User: Which surface of the bacterial flagellar protein FliJ does this 94-residue minibinder cover?

Target: MKRFEFKLQPLLNYRQYLERLAQQNTARAHMDVRLCEKQITDLKQAYVQNADKIETIVTKGIRASKFRQYHQYLDSVENSIEDEKSRKIDLKKNLQKKLLELRKKSVDKKAMELYREKLKADYTQEVIKNEQKELDEISSLKTARTRSK

Starting binder: SSEKKETLLIVIDSLTEFIDDLYERGKITKKEAKKIKKLLKEAAKAIKEGDIEEAIKLMKEAFKEARKVVKRAGEKEAQKTVEQLYQQFLKQLQ

Predicted structure:
Amino acid sequence: MKRFEFKLQPLLNYRQYLERLAQQNTARAHMDVRLCEKQITDLKQAYVQNADKIETIVTKGIRASKFRQYHQYLDSVENSIEDEKSRKIDLKKNLQKKLLELRKKSVDKKAMELYREKLKADYTQEVIKNEQKELDEISSLKTARTRSK
Amino acid sequence: SSEKKETLLIVIDSLTEFIDDLYERGKITKKEAKKIKKLLKEAAKAIKEGDIEEAIKLMKEAFKEARKVVKRAGEKEAQKTVEQLYQQFLKQLQ
């Protein structure tokens, strides 16, 4: 007697592979958003630290050229923050796209898994029916033998 | 046999979905996908009309084309899948 064999196992394996690829793409897209958020936080912290530094330097007396260099740096940090905020919007859109792709691959895989479980249950019931049929046939042969004379 | 017909239709549907997935992922062209799917559609029609030998012939051709396109695309996991589906198909033929 043969074990249950799912004839479409190669296609299920492929759908599992596609789901894993989509999971990896989603994880990468999620990390991209996280790193962009961290960069924004780091830039905001740099802005505050250097704004505080300018206040300290003013009390100590500094050349006008150095003071201008600090302000030019702060302007560049502020521009970088705005650039990163724009990039964050694009990265979040890409993340949503990857999440939708992952859901599709997960649904496709799950549908095949449920079909396999149905076929396995049907096979198990057929095995039970055949074993009961064989037991009934053995019982009938024993009854016929004891009746024959 | 009715079980043989059902198994062949399942293989046809599976290969069709597999080709659609490749096309959606941009791994094969629309022309390549249409060619393979046309063979599979004709094979399904042959099964429904009871011409199993014609269905088997068309399925063999569809697998030949599927092997060619996945190899050209360089899709290693897809190549493995096509070969495994083909071996399952051959088992049904005995």

Reply: It covers mainly a helix near the target's N-terminus, including Pro10, Leu11, Tyr14, Arg15, Tyr17 and Leu18, and the preceding loop with Lys7 and Leu8. The binder meets this surface with helices 1 and 4. All structures and outcomes here are computed predictions, untested by experiment.

User: What does the replacement Q84H do?

Reply: Q84H is predicted to weaken binding. Gln84, on binder helix 4, rests against target Pro10. The mutant cannot be placed reliably on the target, so a poor fit of the rigid histidine ring is only an inference.

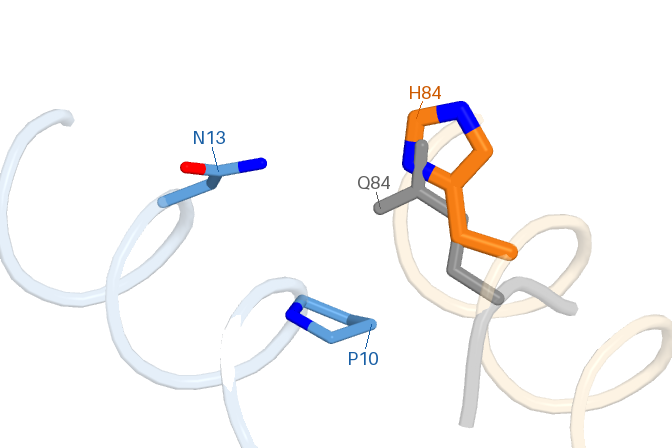
Q84H beside target Pro10 and Asn13, with the old side chain gray, the new one orange and target residues blue. Here and below, any dashes link polar atoms that lie close in one sampled model; the discussion ignores those that don't recur across predictions.

User: And T81V?

Reply: With T81V, predicted binding is reduced. Thr81 on binder helix 4 touches target Tyr14, while the mutant has no dependable binding arrangement. Valine is nearly the same size, which suggests that threonine's hydroxyl matters.

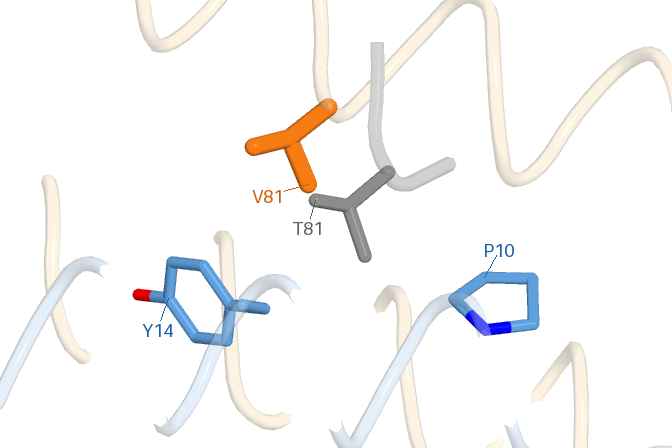
T81V with target Pro10 and Tyr14.

User: How does Q88D fare?

Reply: Q88D comes out behind in the prediction. Gln88 on binder helix 4 lies against target Lys7 and Pro10. The mutant's placement is uncertain, but a short, charged aspartate may cover those residues poorly.

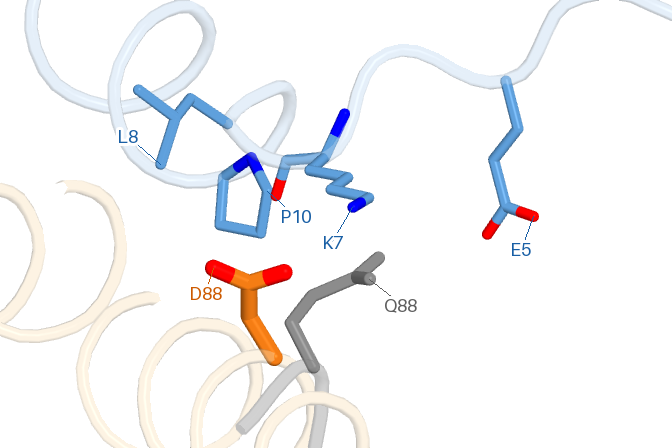
Q88D with target Glu5, Lys7, Leu8 and Pro10.

User: What about Q84D?

Reply: Q84D leaves predicted binding essentially unchanged. Aspartate keeps glutamine's contact with target Pro10, though binder Gln92 loses touch with target Lys7. This position seems to accept a small polar group more readily than histidine. The starting design remains the parent sequence.

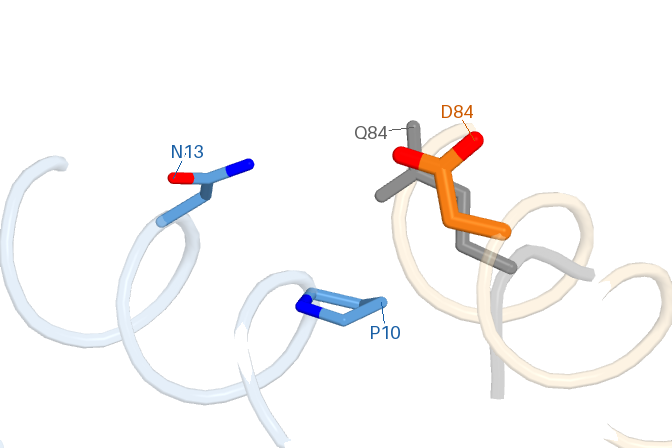
Q84D with target Pro10 and Asn13.

User: What happens with E17K?

Reply: E17K is predicted to strengthen binding, and this mutant becomes the parent sequence. On binder helix 1, Glu17's salt bridge to target Arg15 gives way to Lys17 lying against target Leu11. Binder Asp21 now pairs with that arginine, and binder Thr7 and Ile10 reach target Lys7. Lysine's long hydrocarbon stem may suit the leucine, although the gain could also come from these other shifts.

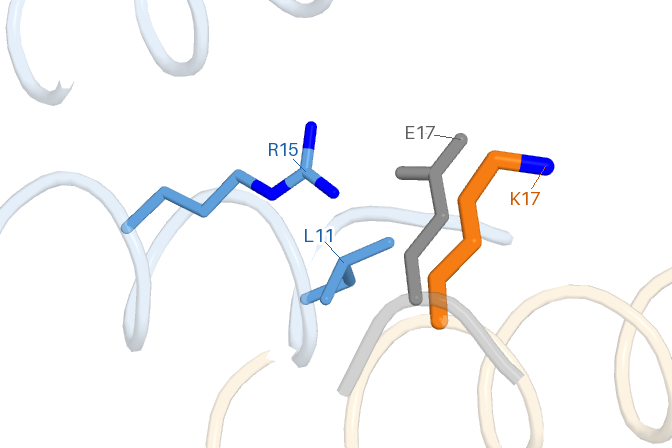
E17K with target Leu11 and Arg15.

User: What does D21N do?

Reply: Predicted binding is weaker with D21N. Asp21 on binder helix 1 pairs with target Arg15 and touches Leu18; asparagine instead hydrogen-bonds to target Tyr14. Binder Ile10, Lys17 and Glu24 also lose contacts, so removing the charge may disturb how the helix sits.

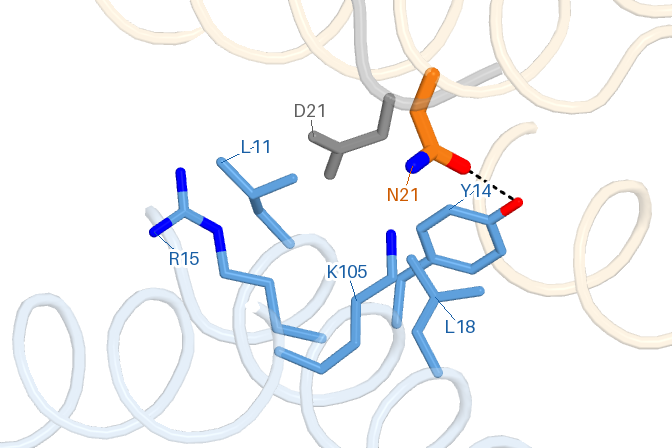
D21N with target Leu11, Tyr14, Arg15, Leu18 and Lys105.

User: And K17S, D21Y and E77Y together?

Reply: This mutant falls far behind in the prediction. In the parent sequence, Lys17 meets target Leu11, Asp21 meets target Arg15 and Leu18, and Glu77 on helix 4 meets target Tyr17. No trustworthy complex emerges for the mutant. Losing the stem and the salt bridge could both matter, but no single replacement can be blamed.

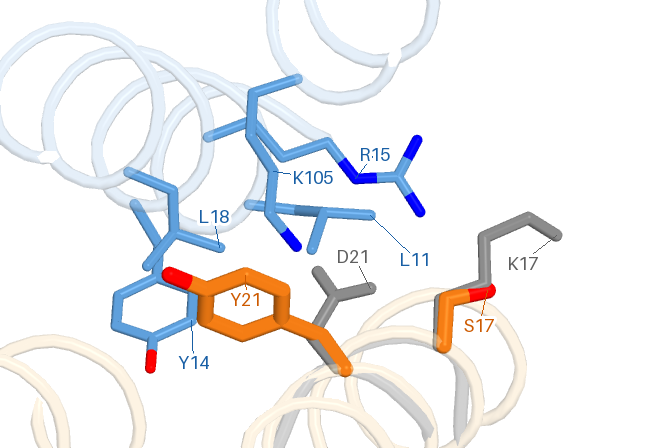
D21Y and K17S laid onto the parent's pose, with target Leu11, Tyr14, Arg15, Leu18 and Lys105.

User: How about T81I?

Reply: T81I is predicted to diminish binding sharply. Binder Thr81 sits against target Tyr14, whereas isoleucine's contacts cannot be assigned with confidence. Like valine it lacks the hydroxyl, and it adds bulk, so the site probably prefers something small and polar.

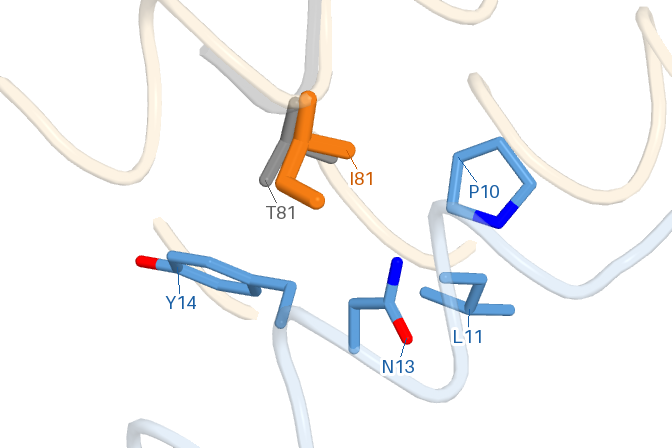
T81I laid onto the parent's pose, with target Pro10, Leu11, Asn13 and Tyr14.

User: What comes of F18I?

Reply: F18I improves predicted binding and joins E17K in the parent sequence. Both side chains contact target Tyr14 from binder helix 1. Binder Asp21 gains a hydrogen bond to that tyrosine, while binder Glu3 and Thr7 gain a salt bridge and a hydrogen bond, respectively, to target Lys7. Salt bridges to target Arg15, Lys104 and Lys105 disappear. The smaller isoleucine may let the helix settle in a way that outweighs those losses.

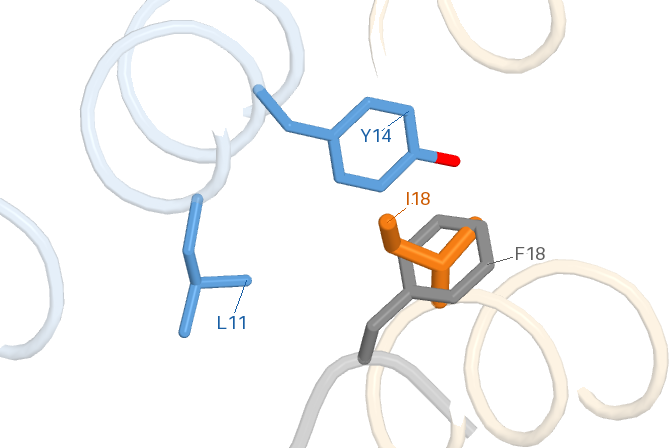
F18I with target Leu11 and Tyr14.

User: And A78P?

Reply: A78P comes out ahead in the prediction and is carried forward. Ala78 on binder helix 4 touches target Tyr14; proline reaches target Tyr17 as well. Binder Glu75 gains a hydrogen bond to target Tyr17, and binder Glu3 pairs with target Lys2. Proline is often tolerated near the start of a helix, and its ring plausibly nestles against the aromatic side chains.

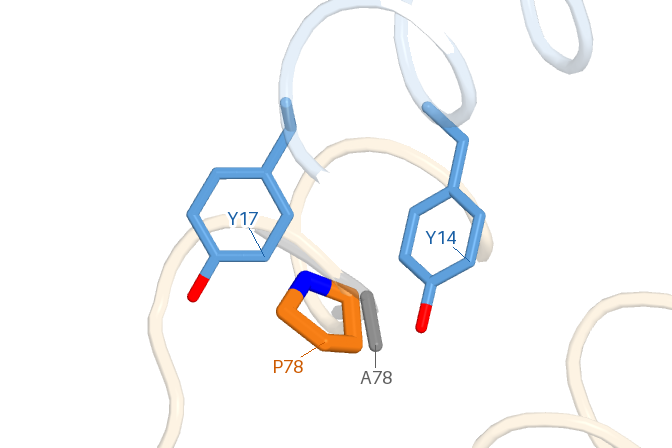
A78P with target Tyr14 and Tyr17.

User: What does L22M do?

Reply: Predicted binding stays about the same with L22M, so the parent sequence stands. Either side chain on binder helix 1 only grazes target Tyr14, which may explain the indifference. Binder Arg25 gains contact with target Leu18, and binder Glu77 pairs with target Arg20, without evident benefit.

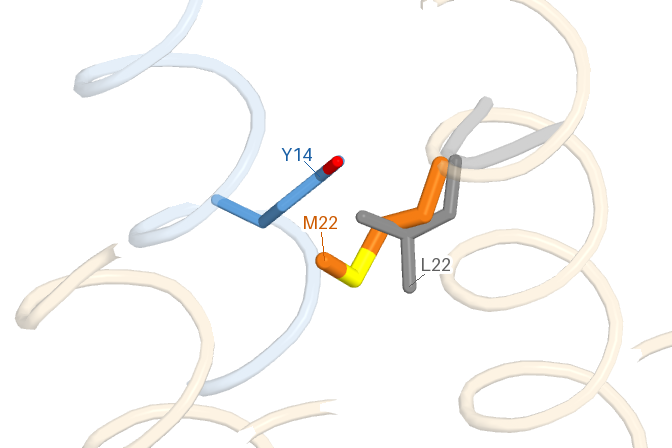
L22M with target Tyr14.

User: How does T81Y fare?

Reply: T81Y greatly reduces predicted binding. Binder Thr81 contacts target Pro10 and Tyr14; tyrosine leaves the proline and spreads over target Asn13, Tyr14 and Tyr17. Binder Glu77 gains a salt bridge, but binder Glu3, Glu75 and Gln88 lose interactions with target Lys2, Tyr17 and Pro10, respectively. The large ring probably shifts the interface, again pointing to a small polar residue here.

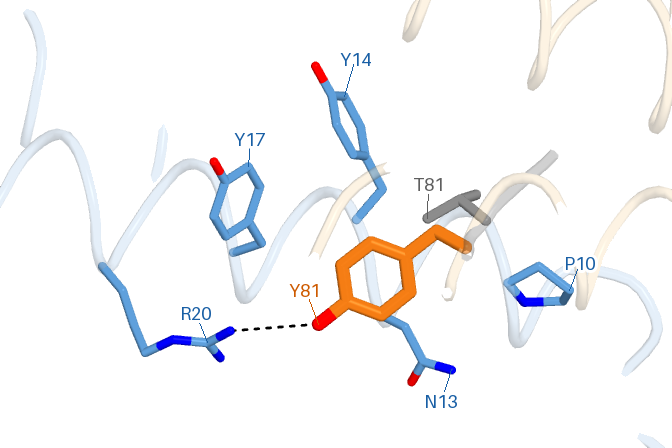
T81Y with target Pro10, Asn13, Tyr14, Tyr17 and Arg20.

User: What about I10D?

Reply: I10D is predicted to weaken binding. Ile10 on binder helix 1 covers target Lys7 and Leu8, while aspartate retains only the leucine. Binder Glu3 and Thr7 also lose contacts with that loop, though binder Asp21 and Arg25 gain others. A charged group is probably a poor substitute for a hydrophobic one beside leucine and the lysine stem.

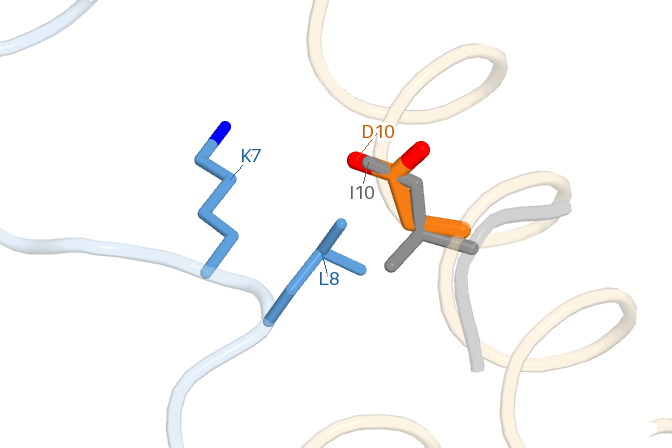
I10D with target Lys7 and Leu8.

User: And I18V?

Reply: I18V comes out about level in the prediction, and the parent sequence keeps Ile18. Valine preserves the contact with target Tyr14, suggesting that either branched hydrophobic side chain is enough.

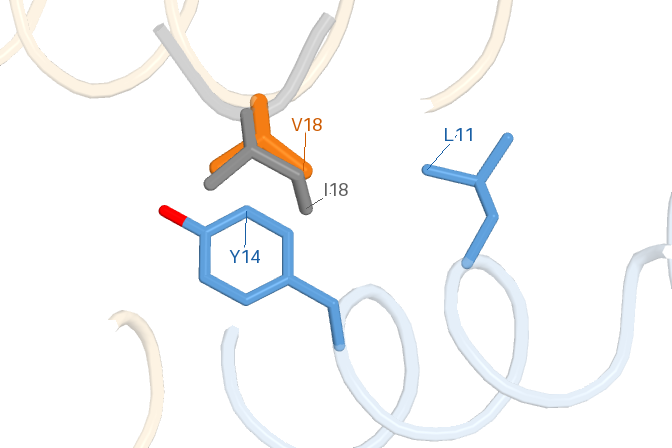
I18V with target Leu11 and Tyr14.

User: What happens with E3Y, L22Q and R25L?

Reply: Predicted binding is much weaker for this mutant. On binder helix 1, Glu3 normally pairs with target Lys2, Leu22 brushes target Tyr14, and Arg25 hydrogen-bonds to the same tyrosine. The mutant finds no convincing position on the target. Its side chains cannot reproduce that salt bridge or Arg25's hydrogen bond, but the individual effects are unresolved.

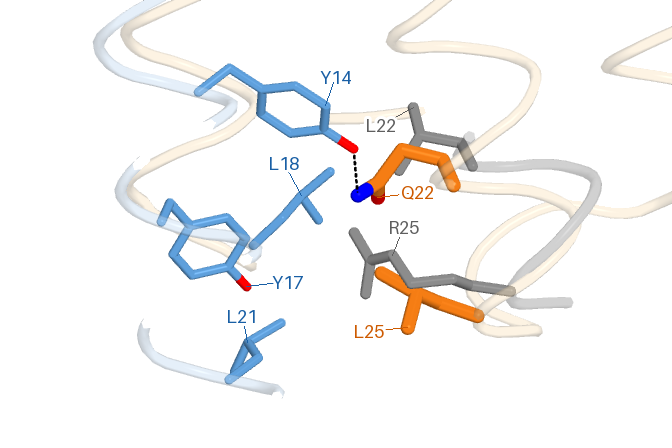
R25L and L22Q with target Tyr14, Tyr17, Leu18 and Leu21.

User: What happens with D13F, K17E and Q88M?

Reply: Together they are predicted to boost binding, and all three enter the parent sequence. On binder helix 1, Asp13 has no consistent partner, whereas Phe13 lies against target Leu11. Binder Lys17 sits near the like-charged target Arg15; restoring glutamate forms a salt bridge there and keeps the contact with target Leu11. Binder Met88 gives up glutamine's hydrogen bond to the backbone of target Lys7 but rests against that residue and Pro10. Binder Thr7 loses some packing against the same lysine.

Added hydrophobic cover and better charge pairing are plausible causes, but none is isolated. Since E17K alone comes out ahead in the starting design, the preference at that position may depend on its neighbors.

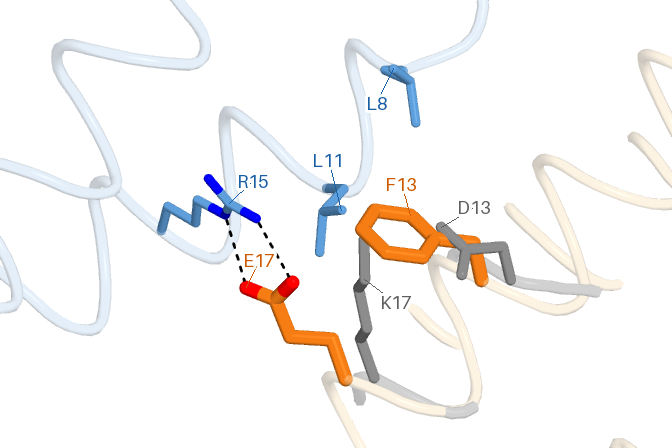
K17E and D13F with target Leu8, Leu11 and Arg15.

User: What does E77K do?

Reply: E77K makes no appreciable difference to predicted binding and is not kept. Binder Glu77 touches target Tyr17, and lysine extends to target Asn13 and Tyr14 too. Charge seems to matter little here, and wider contact brings no clear advantage.

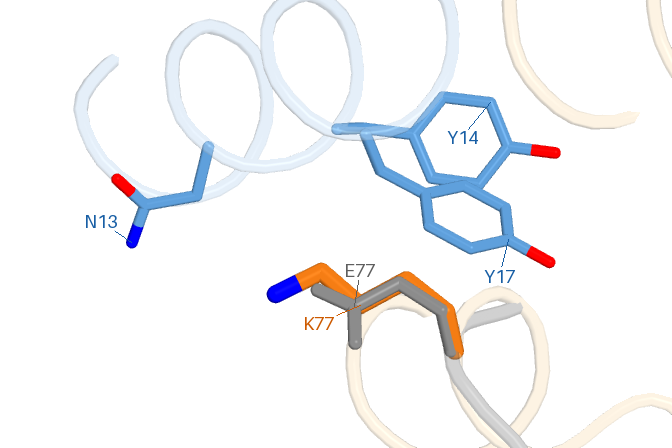
E77K with target Asn13, Tyr14 and Tyr17.

User: Which design ranks best overall?

Reply: The best carries D13F, F18I, A78P and Q88M, with binder position 17 back at glutamate. Its predicted binding is far stronger than the starting design's, and its interface is modelled with confidence.

Final binder: SSEKKETLLIVIFSLTEIIDDLYERGKITKKEAKKIKKLLKEAAKAIKEGDIEEAIKLMKEAFKEARKVVKRAGEKEPQKTVEQLYQMFLKQLQ

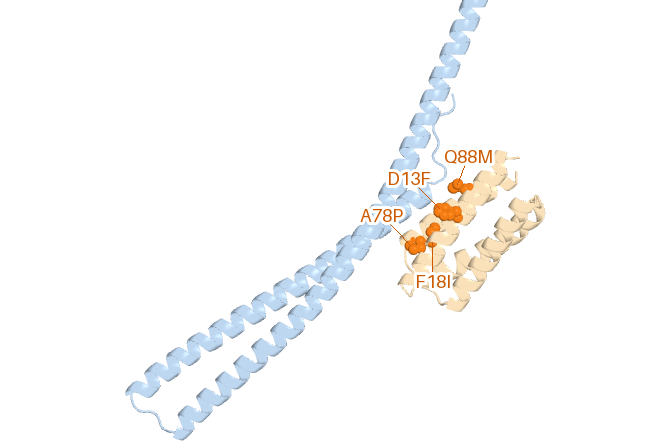
The whole final complex, with the target pale blue, the binder pale orange and side chains that differ from the start as orange spheres.

User: So what does this target want from a binder?

Reply: The predictions favor hydrophobic cover along target Leu8, Pro10, Leu11 and Tyr14, bordered by polar partners. On binder helix 1, that means a hydrophobic Ile10, isoleucine or valine at 18, and Asp21 beside target Tyr14 and Leu18. Binder position 17 suits a long side chain that reaches target Leu11, with glutamate favored in combination with binder Phe13 and Met88. In the best design, binder Glu3 and Thr7 make polar contacts with target Lys7, binder Arg25 with target Tyr14, and binder Glu75 with target Tyr17.

On binder helix 4, the predictions favor proline at 78 against target Tyr14, the small polar threonine at 81, and Gln84, Leu85 and Met88 around target Pro10. Binder positions 22 and 77 allow some variation. The predictions disfavor valine, isoleucine or tyrosine at binder position 81, aspartate at 10 or 88, histidine at 84 and asparagine at 21.